Designing a minibinder against a bacterial NAD(P)H-dependent oxidoreductase

A tryptophan, the second of an adjacent pair, sits in a loop of a bacterial NAD(P)H-dependent oxidoreductase. The site around it includes another tryptophan-bearing loop, a stretch of serines and glycines, and a tyrosine on a helix. This enzyme is the target for a helical minibinder of 63 residues. All the complexes described here are computer models, and every binding outcome is a prediction drawn from them.

Target sequence: MSKVLVTYFSASGVTAGAAETLARAAGADLYEIRPAQAYTKEDLDWNNKQSRSSLEMTDETSRPEMADNDSHAGDYDVIFIGFPIWWGVAPRVVNTFIESNDLTGKKIVIFATSGGSGIDYAINDMKKRYPQLAIAGGRLLSRKDTDAEMRNWVEELGL

Starting binder: SFYEELAKNMTPEEFRELAKEFRRRLNRGELTRKQVPEYAEVFRYYIKIHGSGAEELSKLFIN

Folding the sequences together gives this model.
Amino acid sequence: MSKVLVTYFSASGVTAGAAETLARAAGADLYEIRPAQAYTKEDLDWNNKQSRSSLEMTDETSRPEMADNDSHAGDYDVIFIGFPIWWGVAPRVVNTFIESNDLTGKKIVIFATSGGSGIDYAINDMKKRYPQLAIAGGRLLSRKDTDAEMRNWVEELGL
Amino acid sequence: SFYEELAKNMTPEEFRELAKEFRRRLNRGELTRKQVPEYAEVFRYYIKIHGSGAEELSKLFIN
């Protein structure tokens, strides 16, 4: 049987809730991609050009430090990577996670939470950045996804 | 700046249409990495100059 890991970054808890439901449905272990410094309300103010998130998202080289790197991602066959969509793509701490672990040879599935953005731009951005990874696609999730709906998606993925 | 002047003369209707355009193009994969920050600049200037519009965009940049 495939060993499955659900990884995620969450700023407000919305993505964390989705990740927990997915992990339960997939019988997966769960790992939080935690920035070394939590984002404050002021850090998340996109309207402020000098806010931490604004600076990170306009700098292609930004790689915020993680609090740990204890995912043991190497032990898994399938890795889910989940995040809120920031500026159409993954928050930079997700790039730190991907680049701090050898994910080659694993099936990678993206999930995201969003108030209005689709996921395709983020998936395509990820595929362009990491052409060496087997990114199989992904799905927007929300707090309204039921356990049954999540189990169906897991079954569609062959898990 | 060009973005400031553009926002200064923008009506509320033009702002809403620009926000819809941004969402549509983003969801269709039609925007380059450079264009996303450019939309952000116009939106920030509009909000600063006209004192409104932040709610319309709050979920497009950070959710």

That tryptophan is target W87, and at the start it meets V36 and A40 from the binder's third helix and F61 from its fourth. Each round mutates the running best, initially the starting binder, and is judged against it.

Round 1 combines R33K, E41G, F43W and L60V. In the binder's third helix, R33 and E41 form salt bridges with target E60 and K49, and F43 rests on target W46. Binder L60 lies against target G116. The variant ranks far worse and cannot be placed reliably on the target. Losing the E41 salt bridge and putting a flexible glycine in a helix may both contribute.

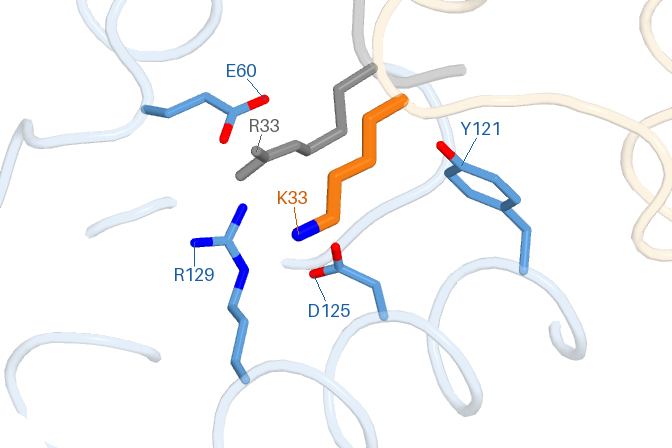
Binder mutation R33K, with the old side chain in gray, the new one in orange, and target E60, Y121, D125 and R129 in blue. Dashes in these pictures mark polar contacts in a single prediction; the text follows the consensus of the predictions, so the two can differ.

Round 2 makes the single mutation L31E, in the binder loop between the second and third helices, where the leucine's backbone hydrogen bonds to target Y121. It is predicted to weaken binding greatly, and no dependable complex emerges. Glutamate could make the same backbone bond, so the cause probably lies in the side chain, whose charge may unsettle the loop.

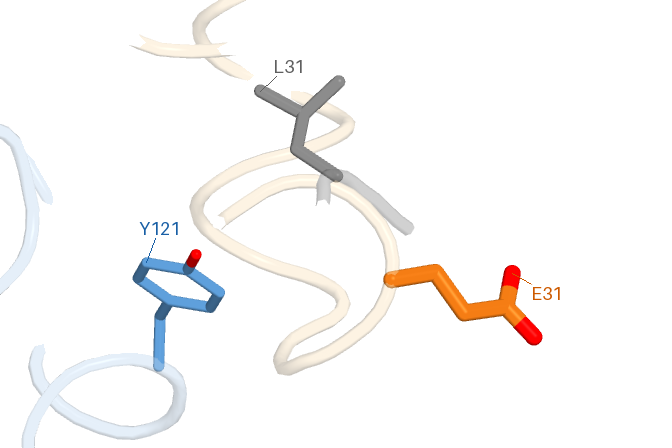
Binder mutation L31E beside target Y121.

Round 3 tests F61L. Binder F61 presses against target W46 and W87, and its backbone hydrogen bonds to that of W87. The result is a far poorer predicted binder, with no well-defined position on the target. Leucine is also hydrophobic, which suggests that the tryptophans need the size or flat face of the phenyl ring.

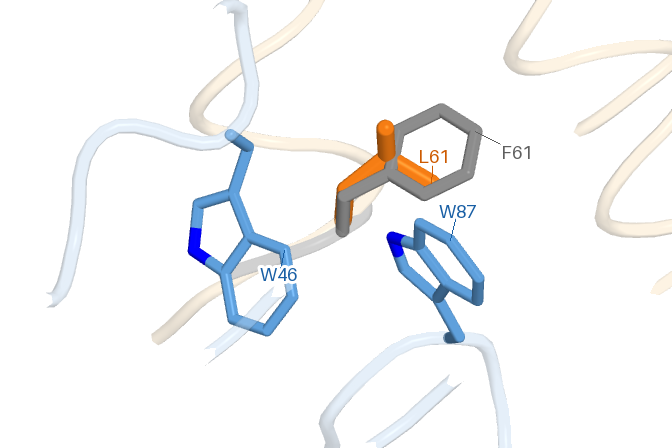
Binder mutation F61L with target W46 and W87.

Round 4 brings together F15A, R23E, R44Q and N63D. In the binder's second helix, F15 has no lasting target contact and R23 grazes target G116. Binder R44 hydrogen bonds to target S54 and the backbone of W46 and N47, while the binder's terminal N63 touches target S114. The combination ranks far worse. Its placement is too uncertain to explain why, although shrinking F15 could loosen the binder's own fold.

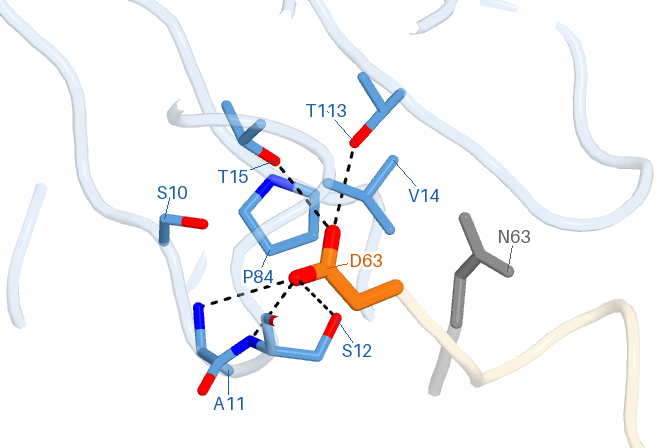
Binder mutation N63D with target residues including S10, S12, V14 and T113.

Round 5 takes N63D alone, putting a negative charge on the side chain that touches target S114. This is predicted to strengthen binding, and the variant becomes the running best. Binder D63 keeps that contact and adds hydrogen bonds to the backbone of target I85 and G115. Binder R23 and R33 gain bonds to the backbone of target G116 and W87, while binder K59 and L60 lose their packing against the target's glycines. A likely reason for the gain is that backbone NH groups in a glycine-rich loop suit a small carboxylate.

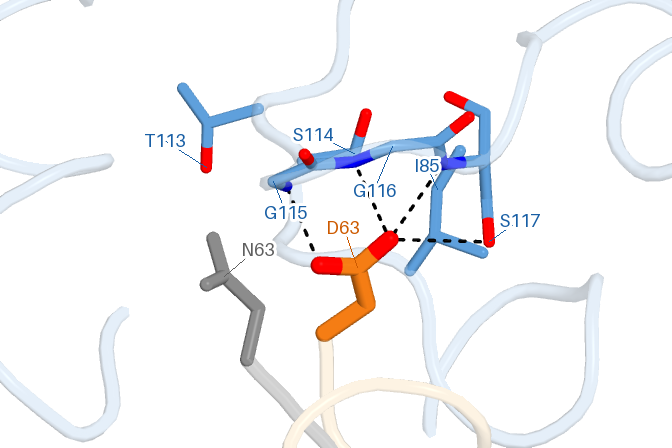
Binder mutation N63D with target I85 and the stretch from T113 to S117.

Round 6 tries D63V, replacing the aspartate that now bonds to target I85 and G115. Predicted binding diminishes sharply, and the model finds no convincing arrangement of the partners. Valine's branched, nonpolar side chain cannot accept hydrogen bonds, so it is probably a poor match for this polar loop.

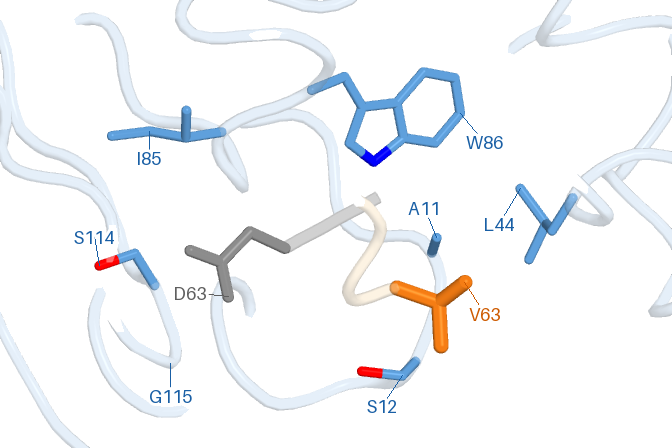
Binder mutation D63V laid onto the earlier design's pose, near target I85, W86, S114 and G115.

Round 7 introduces E41D, R44L, L60E and F61M. Binder E41 pairs with target K49, and binder R44 bonds to target W46, N47 and S54. Binder L60 brushes target S117, and binder F61 lies against target W46 and W87. The variant ranks far worse, leaving no trustworthy contacts to inspect. Removing both the polar group at position 44 and the ring at 61 is a plausible cause, but neither is isolated.

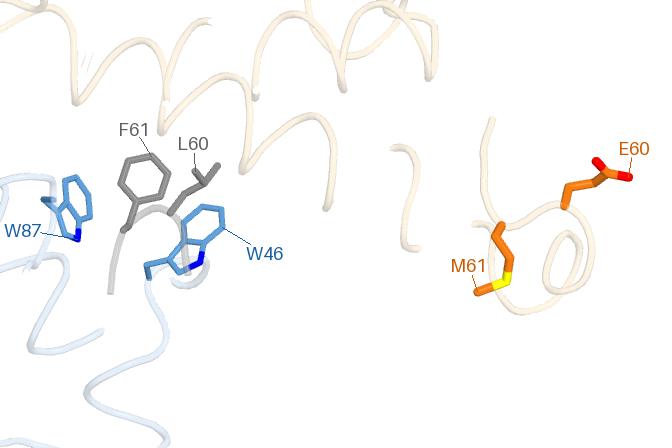
Binder mutations F61M and L60E laid onto the earlier design's pose, with target W46 and W87.

Round 8 makes F15V, R44Q, I47V and D63N. Binder F15 has no regular target partner, R44 and I47 of the binder engage the target's W46 loop, and binder D63 bonds to target I85 and G115. This design ranks worse. Binder Q44 keeps the bonds to target W46 and S54 but loses the one to N47, and binder V47 touches target N47 instead of W46. Binder N63 merely rests on target G115. Since this reverses round 5, the missing aspartate probably explains part of the decline.

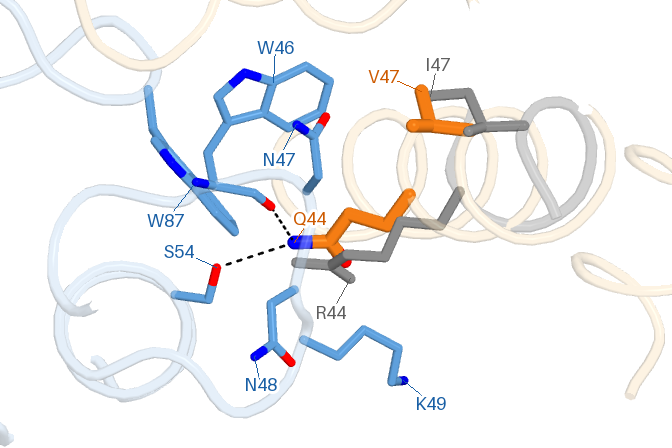
Binder mutations R44Q and I47V with target W46, N47, K49 and S54.

Round 9 combines A40E, I47V, L57F and L60F. Binder A40 sits against target W87, binder I47 and L57 against target W46, and binder L60 just reaches target S117. The set is predicted to weaken binding greatly and yields no reliable complex. A charged glutamate may fit badly where alanine meets a tryptophan ring, and the added phenylalanines may crowd their neighbors.

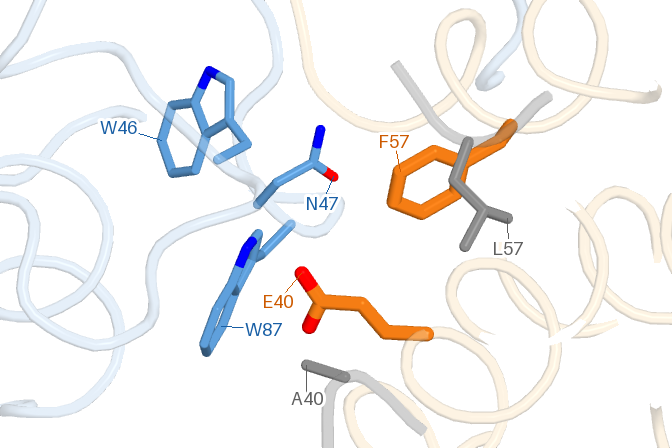
Binder mutations A40E and L57F with target W46, N47 and W87.

Round 10 applies Y3P, G29I, P37N and R44Q. Binder Y3, in the first helix, makes no steady target contact, and G29 in the binder's loop skims target Y121. Binder P37 touches target T58 and W87, and binder R44 bonds to target W46, N47 and S54. The variant ranks better and becomes the running best, carrying all four mutations forward along with D63.

Binder I29 now lies across target D120, Y121 and N124, and binder N37 hydrogen bonds to the backbone of target T58. Binder Q44 retains the bonds to target W46 and S54. The added nonpolar surface at 29 and the new bond at 37 are both reasonable explanations, though the credit cannot be divided.

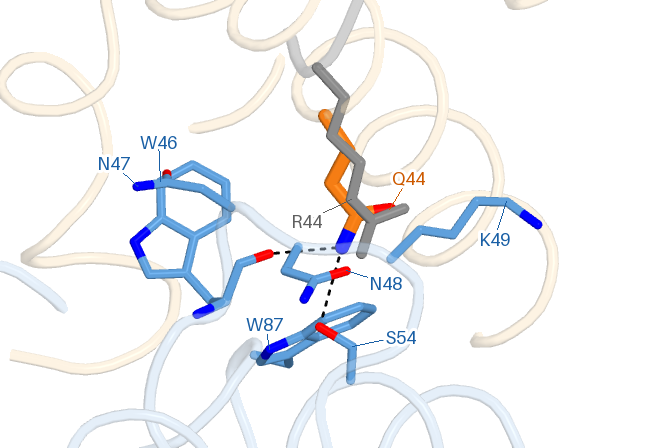
Binder mutation R44Q with target W46, N47, K49 and S54.

Round 11 makes R33G, L57K, L60S and I62S. Binder R33 bridges to target E60, touches V89 and Y121, and bonds to the W87 backbone. Binder L57 covers target W46, binder L60 meets target S117 and the W87 backbone, and binder I62 nestles against target L44, W46 and W86. The outcome is a far poorer predicted binder with no settled placement. Stripping hydrophobic cover from the tryptophans while removing the arginine probably costs too much of the interface.

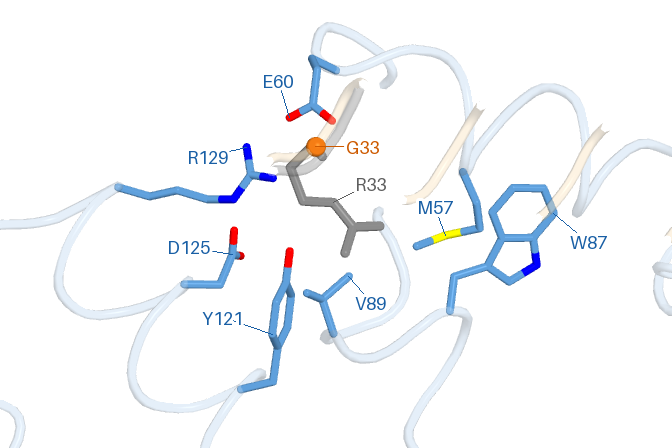
Binder mutation R33G laid onto the earlier design's pose, with target E60, W87, V89 and Y121.

Round 12 tests R33M, E41Y, A54H and F61W. Binder R33 and E41 hold the salt bridges to target E60 and K49. In the binder's fourth helix, A54 lightly touches target W46 and N47, and F61 meets target W46 and W87. The design ranks far worse. Both salt bridges vanish, with binder M33 resting on target E60 and V89 and binder Y41 on target T58. Binder W61 contacts target W46 and W86 and loses the backbone bond to W87. These losses seem to outweigh a new hydrogen bond from binder H54 to target N47.

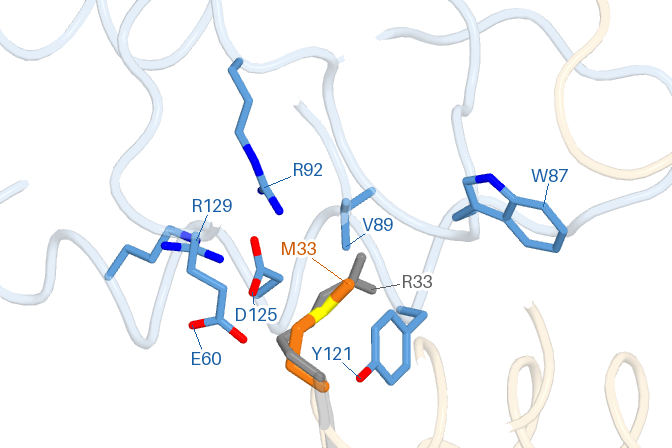
Binder mutation R33M with target E60, W87, V89, R92 and Y121.

Round 13 introduces L26I, R33N, I47Q and D63H. Binder L26, in the second helix, touches target G88 and Y121, and binder R33 pairs with target E60. Binder I47 lies on target W46 and N47, while binder D63 by now only grazes target S114 and G115. The mutations are predicted to diminish binding. Binder N33 bonds to target Y121 but has no salt bridge, binder I26 loses target G88, and binder Q47 loses target W46. Closer contact of binder H63 with target S114 and G115 apparently does not compensate.

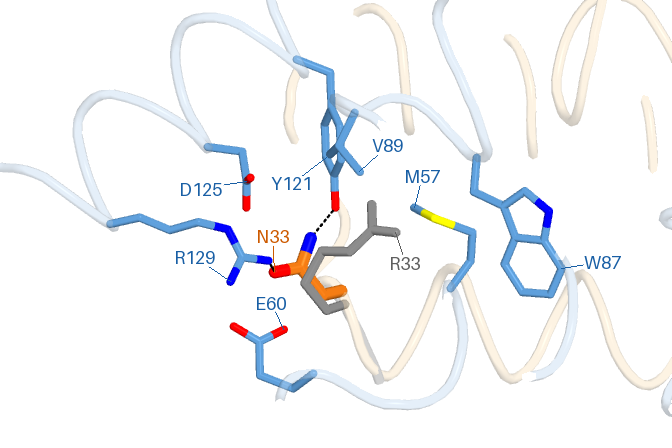
Binder mutation R33N with target E60, W87, V89 and Y121.

Round 14 combines I29M, V36F, N37S and D63N. Binder I29 covers target D120, Y121 and N124, and binder N37 bonds to target T58. Binder V36 is at the edge of contact with target W87 and Y121, as is binder D63 with target S114 and G115. The variant ranks about the same, so the running best stands. Binder M29 keeps the isoleucine's partners, and binder F36 settles against target W87, G88 and Y121, but binder S37 loses the bond to target T58. Extra packing may offset the losses at 37 and 63.

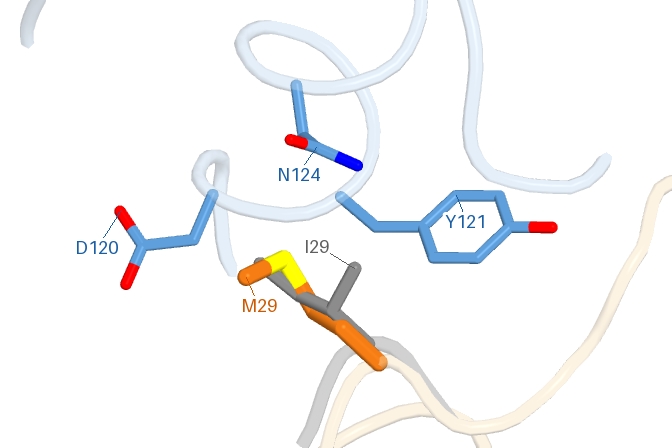
Binder mutation I29M with target D120, Y121 and N124.

Round 15 makes N37F, A54L, F61W and D63R. Binder N37 and F61 bond to the backbone of target T58 and W87, while binder A54 and D63 skim the target's W46 and S114 loops. Predicted binding weakens greatly. Binder F37 trades its hydrogen bond for packing against target M57, T58 and W87, and binder L54 and R63 scarcely reach the target. Binder W61 touches target W46, W86 and W87 but again lacks the W87 backbone bond, hinting that the larger ring disturbs that pairing. Reversing the charge at 63 may also hurt.

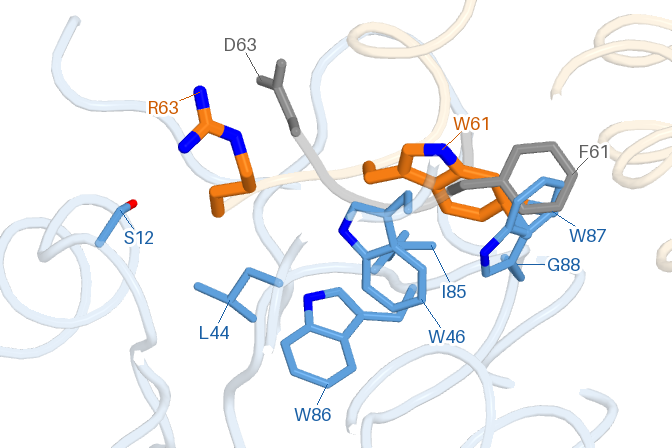
Binder mutations F61W and D63R with target S12, W46, W86 and W87.

Round 16 applies P12E, E14Q, N37P and D63N. P12 and E14, in the binder's second helix, have no persistent target contacts. Binder N37 bonds to target T58, and binder D63 brushes target S114 and G115. This is a poorer predicted binder. Binder N63 bonds to the backbone of target S114, but binder P37 makes no stable contact and binder R33 loses its bond to target W87. Proline cannot donate a hydrogen bond, which may matter more here without the added packing seen in round 14.

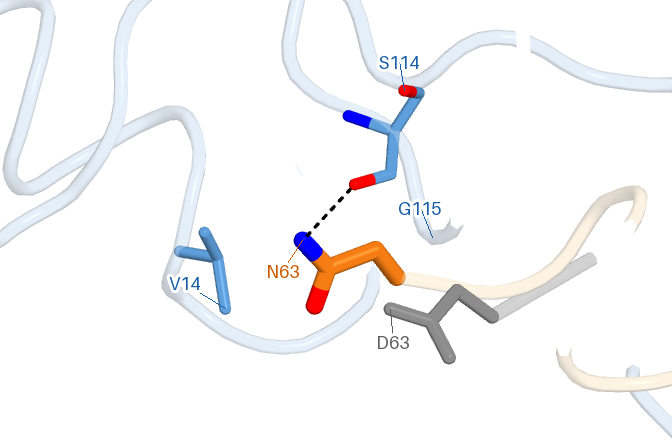
Binder mutation D63N with target V14, S114 and G115.

The best design overall is the one from round 10. It carries Y3P, G29I, P37N, R44Q and N63D, ranks far better than the start, and has a confidently predicted interface.

Final binder: SFPEELAKNMTPEEFRELAKEFRRRLNRIELTRKQVNEYAEVFQYYIKIHGSGAEELSKLFID

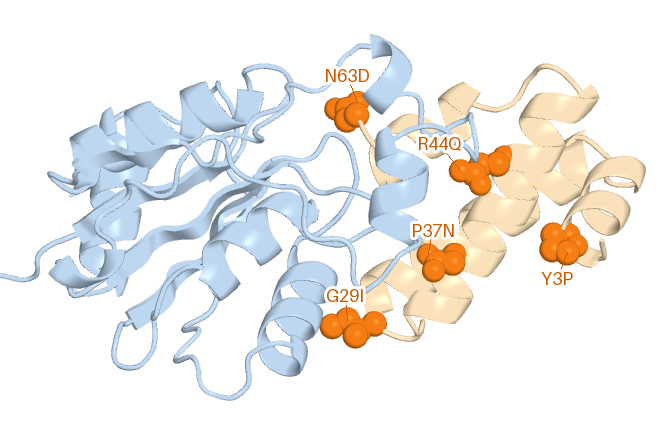
The whole final complex, with the target in pale blue, the binder in pale orange, and side chains that differ from the start as orange spheres.

The predictions favor a binder that covers target W46, W86 and W87 with nonpolar side chains and pairs with the W87 backbone. On the binder, that means phenylalanine at 61, supported by a small A40 and hydrophobic I47, L57 and I62. Around target Y121, they favor binder L26 and L31, with isoleucine or perhaps methionine at 29. The binder's preferred polar groups are R33 and E41 for salt bridges, hydrogen-bonding side chains such as N37 and Q44, and aspartate at 63, although its contacts are faint in the final model.

The clearest things to avoid, each tested alone, are leucine at binder position 61, glutamate at 31 and valine at 63. The predictions also disfavor replacing R33 or E41, enlarging F61 to tryptophan, and putting charges at 40 or 57 against the target's tryptophans, though that evidence comes only from combined mutations.